User: What is the target, and where does the antibody sit on it?

Model: It is a bacterial protein containing a pyridoxamine 5'-phosphate oxidase N-terminal domain. The modelled site spans loops, strands and helices, mixing exposed aromatic side chains with basic ones.

User: Here are the sequences.

Target: MADIPAGFLDLLTQKKAFASLATIQPDGSPQVTPVWFDYTNGVIRVNTAKGRVKARNLSKGAKVALSIMDPDNAYRYIQIRGTVTNETVDGADAHIDSLAKKYIGQDTYPWRGPNETRVMYEITPSATHTMG

Starting antibody Fv: VH: QVQLQQSGPRLVRPSQTLSLTCAISGDSVSSSGVFWSWIRQSPSRGLEWLGRTKLSDTRRDDYAVSVKSRITVNPDTSRNQFTLQLNSVTPEDTALYYCARTDSTKKKTTFAFDYWGQGTLVTVSS VL: QSALTQPASVSGSPGQSITISCTGTSSDDDDEPLFSWYQQHPDKAPKVLLYEASKRASGVSSRFSGSKSGNTASLTISGLQAEDQADYHCSSFGIFIYYVFGGGTKLTVL

Structure prediction before any mutation:
């Protein structure tokens, strides 16, 4: 478990930065996508729907990496390597609504499909690297 | 009935600031869950969303990446209006400018622009 | 940034039905876009017809209908009338790039 350097916490908590989330597919090839996230109680939380590629890649124990670039300074970022330590549907609907409030100013997430199941994943940091 | 009335200069010199005003009647610039946007239209680019502001609860402004460094959208509760300021204009900013409303809390028009101003043709030329 | 592709023009005769397509960039990991459709007559502001791909805005005739399949939205106008001659724009609202508009479709009623 690694602490986020104090000088870079603003990228996780204040600046509405996207994270570029890298995951490993079953065939060993990488996937990288931008995601919404938050940071609470020492873990990074992301949300997706069941059936998506990143949902299949985020099973408990999966190793992942994030790059979080300062939206106001392209030469300032934090890299975070970590492990998926929890996956749950409990509270996942509330979590995606909270991310919608953070990123687009909406009380509820508007892109829900019928019969969709949201899943919240917790990622525990193991190493960090910074620039800027 | 909500109506949006635009005003502002129609000719702006390059490097100056384009400033437009959208006066609101039949609604409040501070209405809960309501966003106020600026959109422009040109033959080469079609319709292009520029930015929006929401004043209710906590103020929130969102801007298109293409203009983010030059744009400000300001609500004004005392006059019940909102303004566009676009700095450092070039002839490529010549367009027909519209203000528009989105009520993100209403089921009937979520994320659609349900009311539009009349449009203001702004020419950026020496 | 997602681009929306519309045909540049379509035409039809009075009484016919026509369909205008609007296709966004597909992604296997993104949620489906929230599509909207607008009608714009010459020298007038756009007017919302449909939101969430298929829901009609207040006061819009039932001759206007919409559908969506994946990243493609369709606007269908049945019983074409001369006053339907206009430009038609689709838009989407997305998670990373708020609003994107299609290039517009000019409908000619012959």
């Amino acid at each position: 478990m690694a602490d986020i350097p104090a000088g870079f916490l603003d990228l996780l908590t204040q600046k509405k930065a996207f994270a570029s989330l890298a995951t490993i597919q079953p065939d060993g090839s990488p996937q990288v996508t931008p995601v919404w996230f938050d940071y609470t109680n020492g873990v990074i939380r992301v949300n997706t729907a069941k059936g998506r590629v990143k949902a299949r890649n985020l099973s408990k124990g999966a190793k992942v990496a994030l790059s979080i670039m300062d939206p106001d300074n392209a030469y300032r970022y934090i890299q975070i390597r970590g492990t998926v330590t929890n996956e749950t549907v409990d509270g996942a609907d509330a979590h995606i609504d909270s991310l919608a409030k953070k990123y687009i100013g909406q009380d509820t997430y508007p892109w829900r499909g019928p019969n969709e199941t949201r899943v919240m994943y917790e990622i525990t940091p193991s190493a960090t690297h910074t620039m800027g | 009935q909500v109506q949006l009335q635009q005003s502002g200069p129609r000719l702006v010199r390059p490097s100056q600031t384009l400033s437009l005003t959208c006066a609101i009647s039949g609604d409040s610039v501070s209405s809960s869950g309501v966003f106020w946007s600026w959109i422009r239209q040109s033959p080469s680019r079609g319709l292009e969303w520029l930015g929006r502001t929401k004043l209710s609860d906590t103020r929130r402004d969102d801007y298109a990446v293409s203009v983010k460094s030059r744009i400000t959208v300001n609500p004004d509760t005392s006059r019940n209006q909102f303004t566009l300021q676009l700095n450092s204009v070039t002839p490529e900013d010549t367009a027909l400018y519209y203000c528009a409303r989105t009520d993100s809390t209403k089921k009937k028009t979520t994320f659609a622009f349900d009311y539009w101003g009349q449009g203001t043709l702004v020419t950026v030329s020496s | 940034q997602s681009a929306l592709t519309q045909p540049a023009s379509v035409s039809g005769s009075p009484g016919q039905s026509i369909t205008i397509s609007c296709t966004g960039t597909s992604s296997d990991d993104d949620d489906e876009p929230l599509f909207s459709w607008y009608q714009q007559h010459p020298d007038k502001a756009p007017k919302v017809l449909l939101y969430e791909a298929s829901k009609r805005a207040s006061g819009v005739s039932s001759r206007f209908s919409g559908s969506k399949s994946g990243n493609t939205a369709s606007l269908t106008i049945s019983g074409l009338q001369a006053e339907d001659q206009a430009d038609y724009h689709c838009s989407s609202f997305g998670i990373f790039i708020y609003y994107v508009f299609g290039g517009g479709t000019k409908l000619t009623v012959l």

How do they meet?

Model: All structures and binding outcomes here are computational estimates, not measurements. Numbering runs sequentially along each chain, not by an antibody scheme.

VL CDR-L1 faces target Arg52, Lys54 and Arg118, while CDR-L3 lies against target Phe18, Trp36 and Trp111. VH meets the target stretch from Lys102 to Pro110, near Lys16. Each design is made from and compared with the best so far, called the template.

User: What does VL P33Y do?

Model: Predicted binding is essentially unchanged, so the template stays. Proline and tyrosine both only graze target Trp111. Nearby, VL Asp29 loses its salt bridge to target Lys54, and VL Asp31 its bonds to target Arg52 and Tyr109. VL Glu32 may compensate by pairing with that arginine and packing against Trp111.

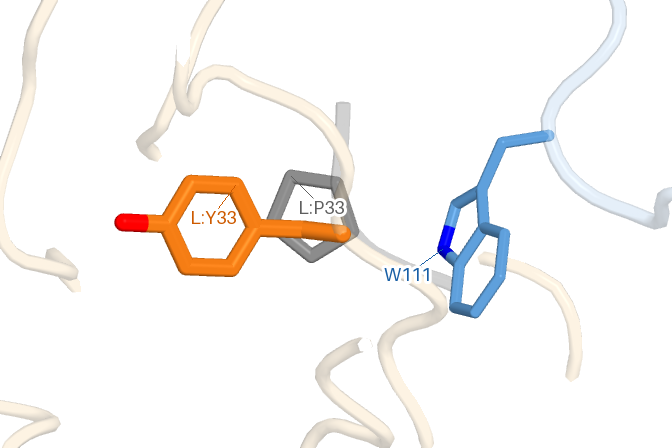
VL P33Y beside target Trp111, with the old side chain gray, the new one orange and the target blue. These views use one predicted model apiece and draw its polar contacts as dashes; only those that persist from model to model count as bonds in the text.

User: And VL G94Y with F96M?

Model: Predicted affinity is much lower. In the template, VL Phe96 rests against target Phe18, Pro34 and Val35, and VL Gly94 skims target Trp111. The design has no reliable pose. Losing the ring or crowding the glycine position could each be responsible.

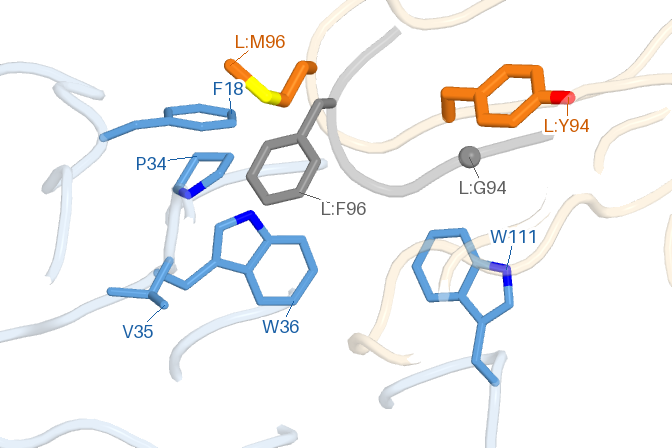
VL G94Y and F96M with target Phe18, Pro34, Val35, Trp36 and Trp111.

User: What about VL G94M with F96W?

Model: This pair scores below the template. Tryptophan keeps an aromatic ring for the patch around target Phe18, but is bulkier, and methionine removes glycine's backbone freedom. With the placement uncertain, neither mutation can be singled out.

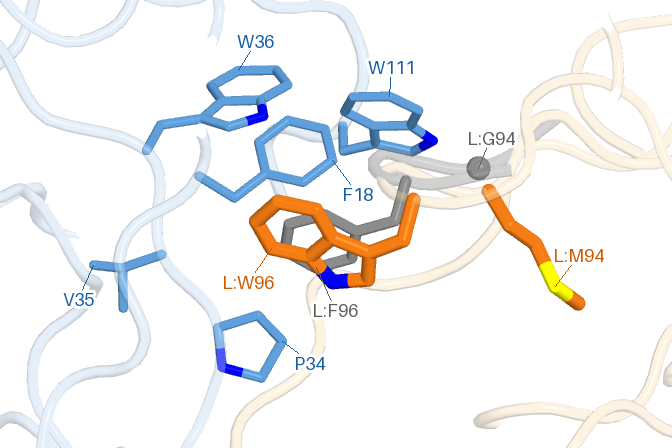
VL G94M and F96W with target Phe18, Pro34, Val35, Trp36 and Trp111.

User: How does VH R60Q fare?

Model: Predicted binding is reduced. VH Arg60 hydrogen-bonds to the backbone of target Lys102 and Tyr103 and lies against Ile104 and Gly105, although its charge is close to target Lys16. Glutamine keeps only the Ile104 contact, and VL Tyr98 loses its bond to the target backbone. The lost contacts apparently outweigh any relief from repulsion.

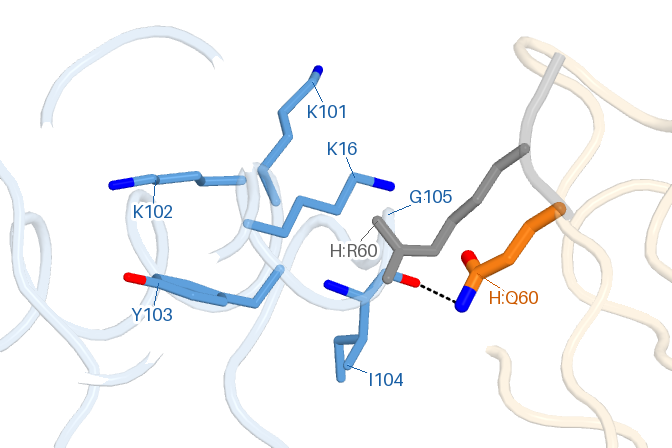
VH R60Q with target Lys16 and Lys101 through Gly105.

User: What happens with VL D28L?

Model: It is disfavored by the calculation. VL Asp28 only brushes target Arg52 and Val53, and the leucine design cannot be placed reliably, so contacts do not explain the result. A negative charge may simply suit this basic neighborhood.

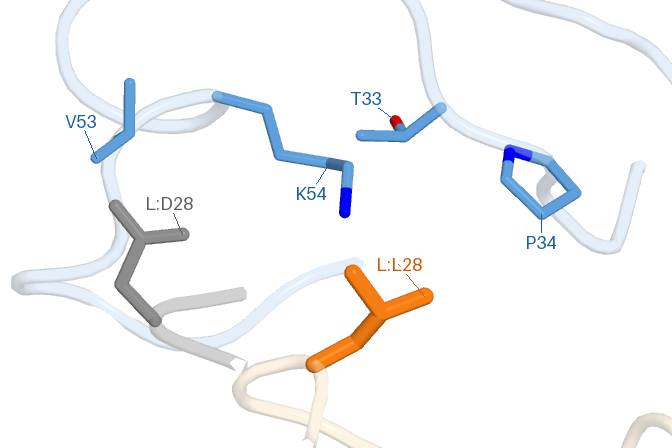
VL D28L overlaid on the template's pose, near target Thr33, Pro34, Val53 and Lys54.

User: And VL P33A?

Model: Predicted affinity is lower. Alanine, like proline, hardly reaches target Trp111, but VL Asp31 loses its hydrogen bond to target Tyr109 and its packing against Tyr109 and Trp111. Since tyrosine is tolerated here, alanine may give the loop less support than either ring.

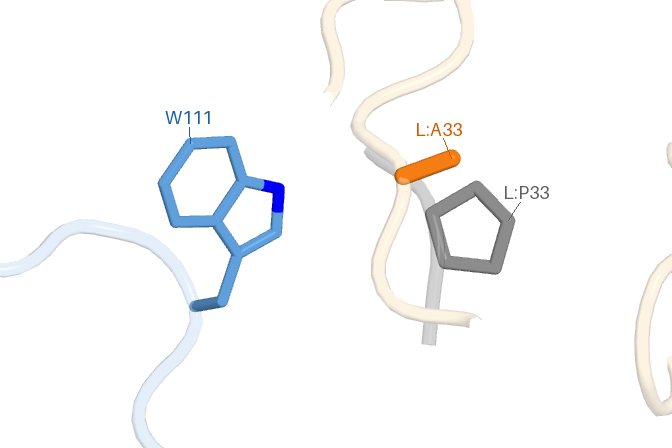
VL P33A beside target Trp111.

User: What does VL F96S do?

Model: It scores far below the template. No dependable pose emerges, but small, polar serine is an unlikely substitute for a phenyl ring covering target Phe18, Pro34 and Val35. This single mutation suggests that the hydrophobic contact matters greatly.

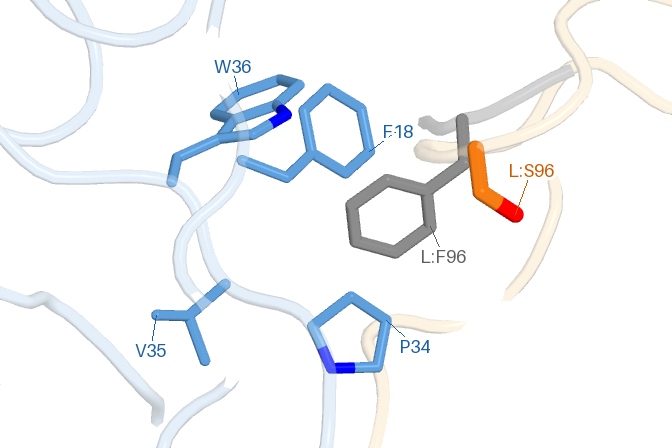
VL F96S with target Phe18, Pro34, Val35 and Trp36.

User: How about VH F111G with VL D31L?

Model: The calculation disfavors the pair. VH Phe111 normally leans on target Gln106 and Pro110, while VL Asp31 forms salt bridges with target Arg52 and Arg118. Both the ring and the charge disappear, the pose is unresolved, and their separate costs are unknown.

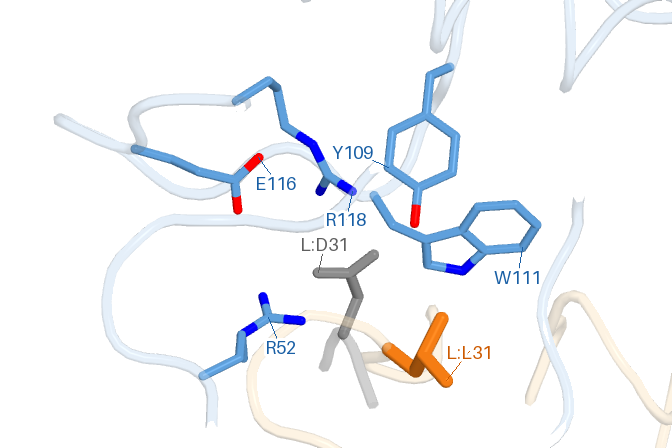
VL D31L overlaid on the template's pose, among target Arg52, Tyr109, Trp111, Glu116 and Arg118.

User: And VL D29Y with D31W?

Model: Predicted binding is reduced. VL Asp29 hydrogen-bonds to target Gln31 and the backbone of Val53 and Lys54, and pairs with the Lys54 charge. Replacing it and VL Asp31 with large neutral rings plausibly suits this basic surface less well, though there is no trustworthy pose to show it.

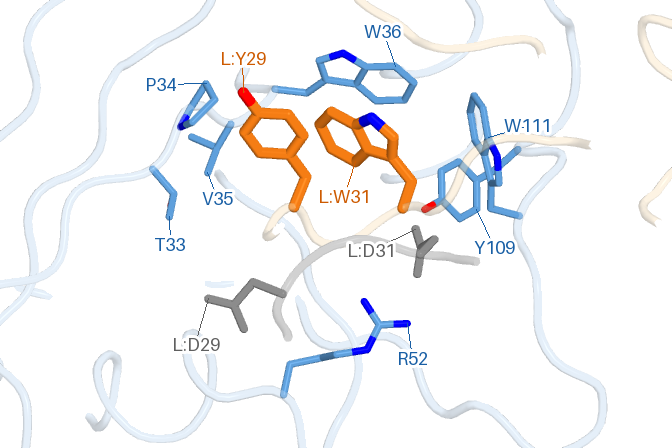
VL D29Y and D31W near target Pro34, Trp36, Arg52, Tyr109 and Trp111.

User: What about VH F111E with VL D29Y?

Model: Predicted affinity is far lower. A charge replaces the ring against target Gln106 and Pro110, and tyrosine replaces the carboxylate bonded around target Lys54. Either could be costly, and the new contacts cannot be assigned.

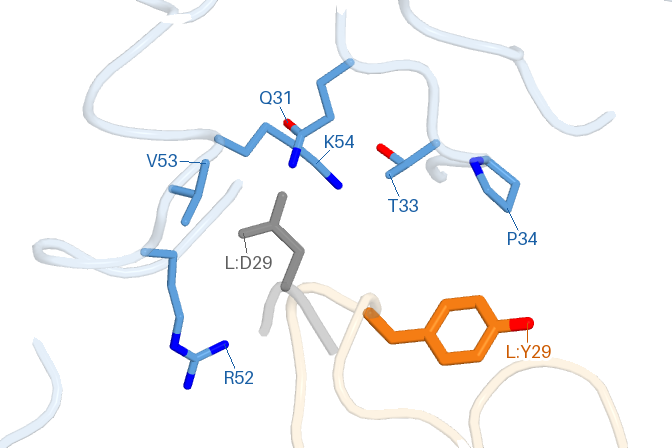
VL D29Y near target Gln31, Arg52, Val53 and Lys54.

User: How does VL D28L with D29L fare?

Model: It is strongly disfavored by the calculation. The drop exceeds that for D28L alone, which points to a contribution from VL Asp29. The pose is uncertain, but a leucine side chain cannot accept hydrogen bonds or pair with target Lys54.

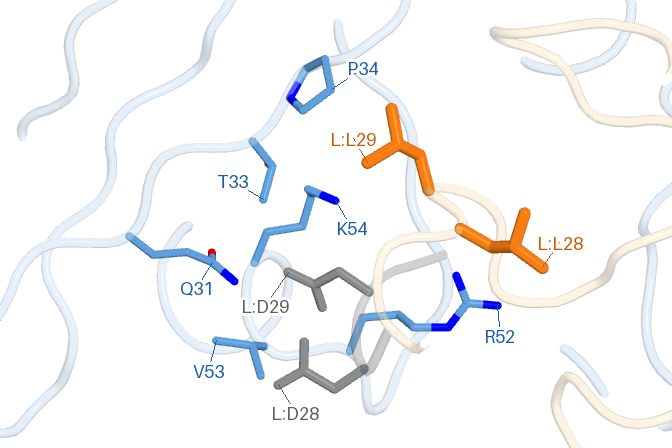
VL D28L and D29L overlaid on the template's pose, near target Gln31, Arg52, Val53 and Lys54.

User: What does VH R60Y do?

Model: Predicted affinity is much higher, and this design becomes the template. Where arginine puts a positive charge beside target Lys16, tyrosine hydrogen-bonds to that lysine and packs against it. It also covers target Tyr103 through Gly105 and bonds to the backbone there.

Elsewhere, VH Lys54 gains a bond to the backbone of target Gly105, the VH Asp61 backbone bonds to target Lys16, and VL Asp30 pairs with target Lys54. Glutamine also removes the charge yet scores lower, so the ring's packing probably matters.

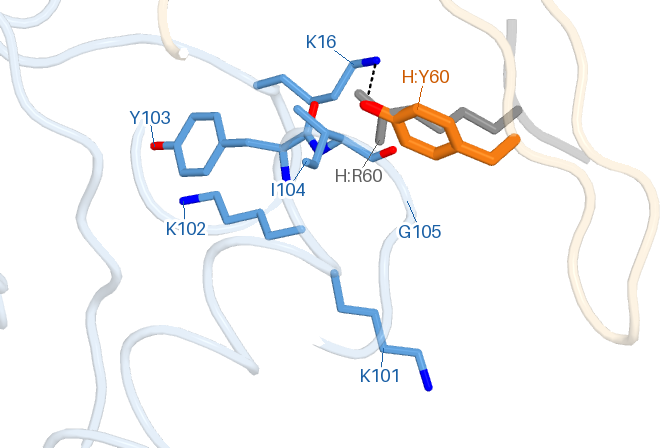
VH R60Y with target Lys16 and Lys101 through Gly105.

User: And VL D29S with F93I?

Model: Predicted binding is sharply reduced against the new template. Serine lacks the charge that VL Asp29 offers target Lys54, and isoleucine lacks the flat face that VL Phe93 presents to target Trp111. The model settles on no clear pose, and the two effects cannot be separated.

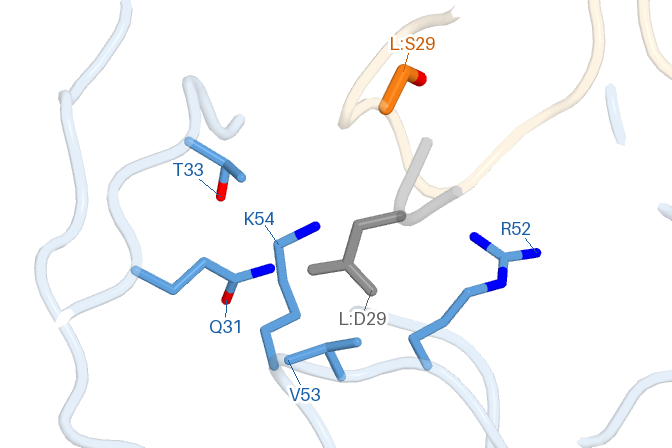
VL D29S overlaid on the template's pose, near target Gln31, Arg52, Val53 and Lys54.

User: What happens with VL I95P?

Model: It scores above the template and is carried forward. Isoleucine touches target Trp36, Tyr109 and Trp111. Proline gives up Tyr109 but keeps both tryptophans and adds a hydrogen bond from its backbone to Trp36. Its rigid ring may hold the loop in a shape that presents the carbonyl well.

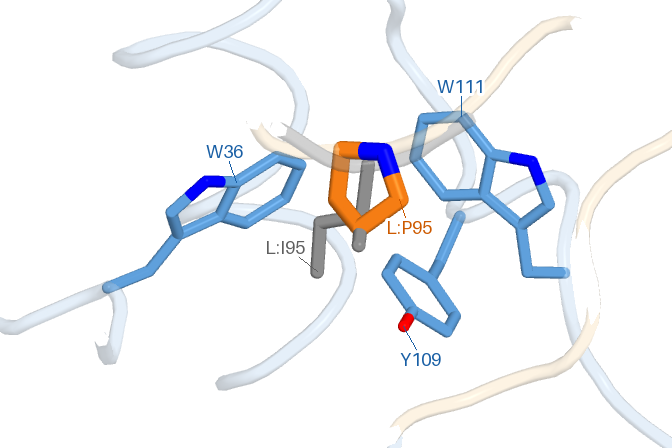
VL I95P with target Trp36, Tyr109 and Trp111.

User: How about VH D61E?

Model: Predicted affinity is about level, so the template keeps aspartate. Both residues bond to target Lys16 through their backbone, which probably explains why side-chain length makes little difference.

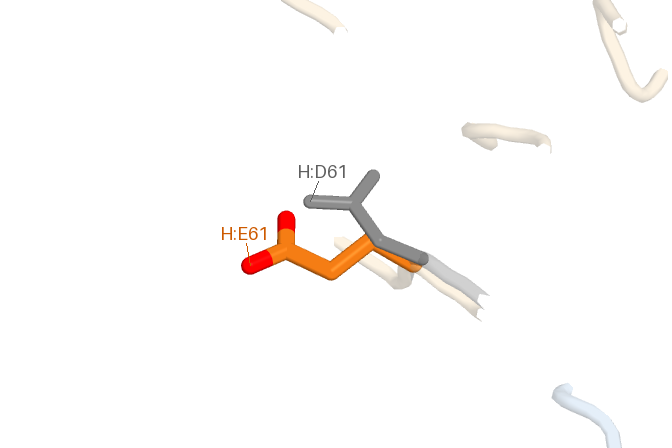
VH D61E, with no target residue near enough to be drawn.

User: And VH Y60F with VL Y98L?

Model: Predicted binding is improved, and both mutations enter the template. VH Phe60 loses tyrosine's hydrogen bonds but adds target Lys102 and Tyr103 to the packing against Lys16, Ile104 and Gly105. VL Leu98 gives up a bond to the backbone of target Tyr103 and now only skirts Ile104. Broader ring packing may outweigh those losses, but neither mutation is tested alone.

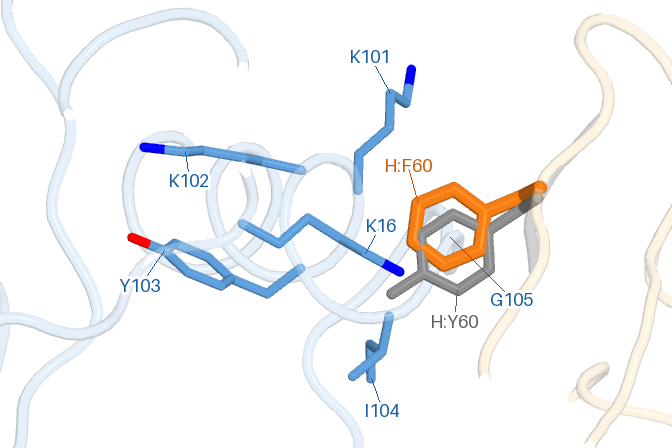
VH Y60F with target Lys16 and Lys101 through Gly105.

User: What about VL D31W with E32I?

Model: Predicted binding is about unchanged, and the template stays. Tryptophan keeps contact with target Trp111 but loses Tyr109 and the salt bridges to Arg52 and Arg118. VL position 32 remains marginal, and VL Asp29 loses its backbone-mediated bonds to target Val53 and Lys54. Aromatic contact and removal of a like charge near target Glu116 may offset these losses.

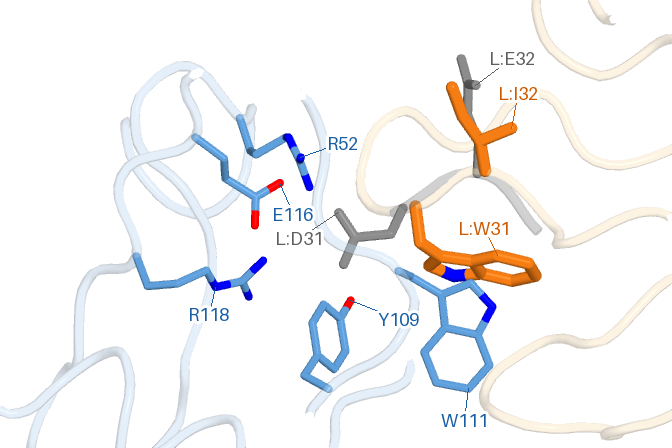
VL D31W and E32I among target Arg52, Tyr109, Trp111, Glu116 and Arg118.

User: Which design is best overall?

Model: The one carrying VH R60F, VL I95P and VL Y98L relative to the start. Its predicted affinity is far higher, and its interface is modelled with confidence.

Final design: VH: QVQLQQSGPRLVRPSQTLSLTCAISGDSVSSSGVFWSWIRQSPSRGLEWLGRTKLSDTRFDDYAVSVKSRITVNPDTSRNQFTLQLNSVTPEDTALYYCARTDSTKKKTTFAFDYWGQGTLVTVSS VL: QSALTQPASVSGSPGQSITISCTGTSSDDDDEPLFSWYQQHPDKAPKVLLYEASKRASGVSSRFSGSKSGNTASLTISGLQAEDQADYHCSSFGPFILYVFGGGTKLTVL

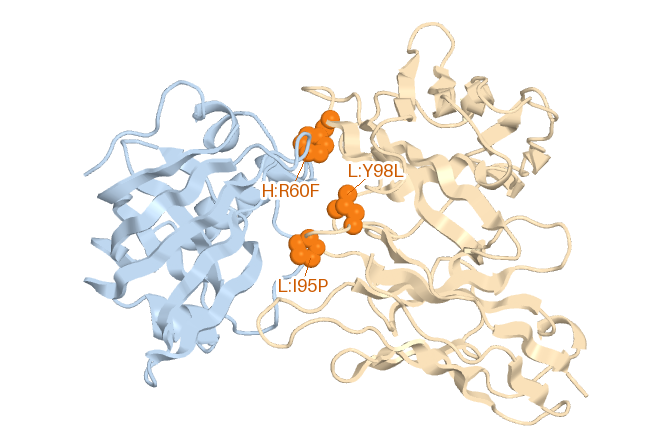
The final complex, with the target pale blue, the binder pale orange and side chains that differ from the start as orange spheres.

User: What does this target want from a binder?

Model: The predictions favor a neutral aromatic ring at VH 60, against target Lys16 and Lys102 through Gly105, over arginine or glutamine. They favor proline at VL 95 against target Trp36 and Trp111, and phenylalanine at VL 96 on the target's Phe18 patch. Near target Lys54, they prefer aspartates at VL 28 and, judging from paired mutations, VL 29.

VH Phe111, VL Phe93 and VL Gly94 are reasonable to keep, although they change only in pairs. There is some latitude at VH 61 and at VL 31 and 32, so not every modelled salt bridge is essential. The calculation argues against a small polar residue at VL 96, alanine at VL 33, and stripping the negative charge from VL 28 and 29.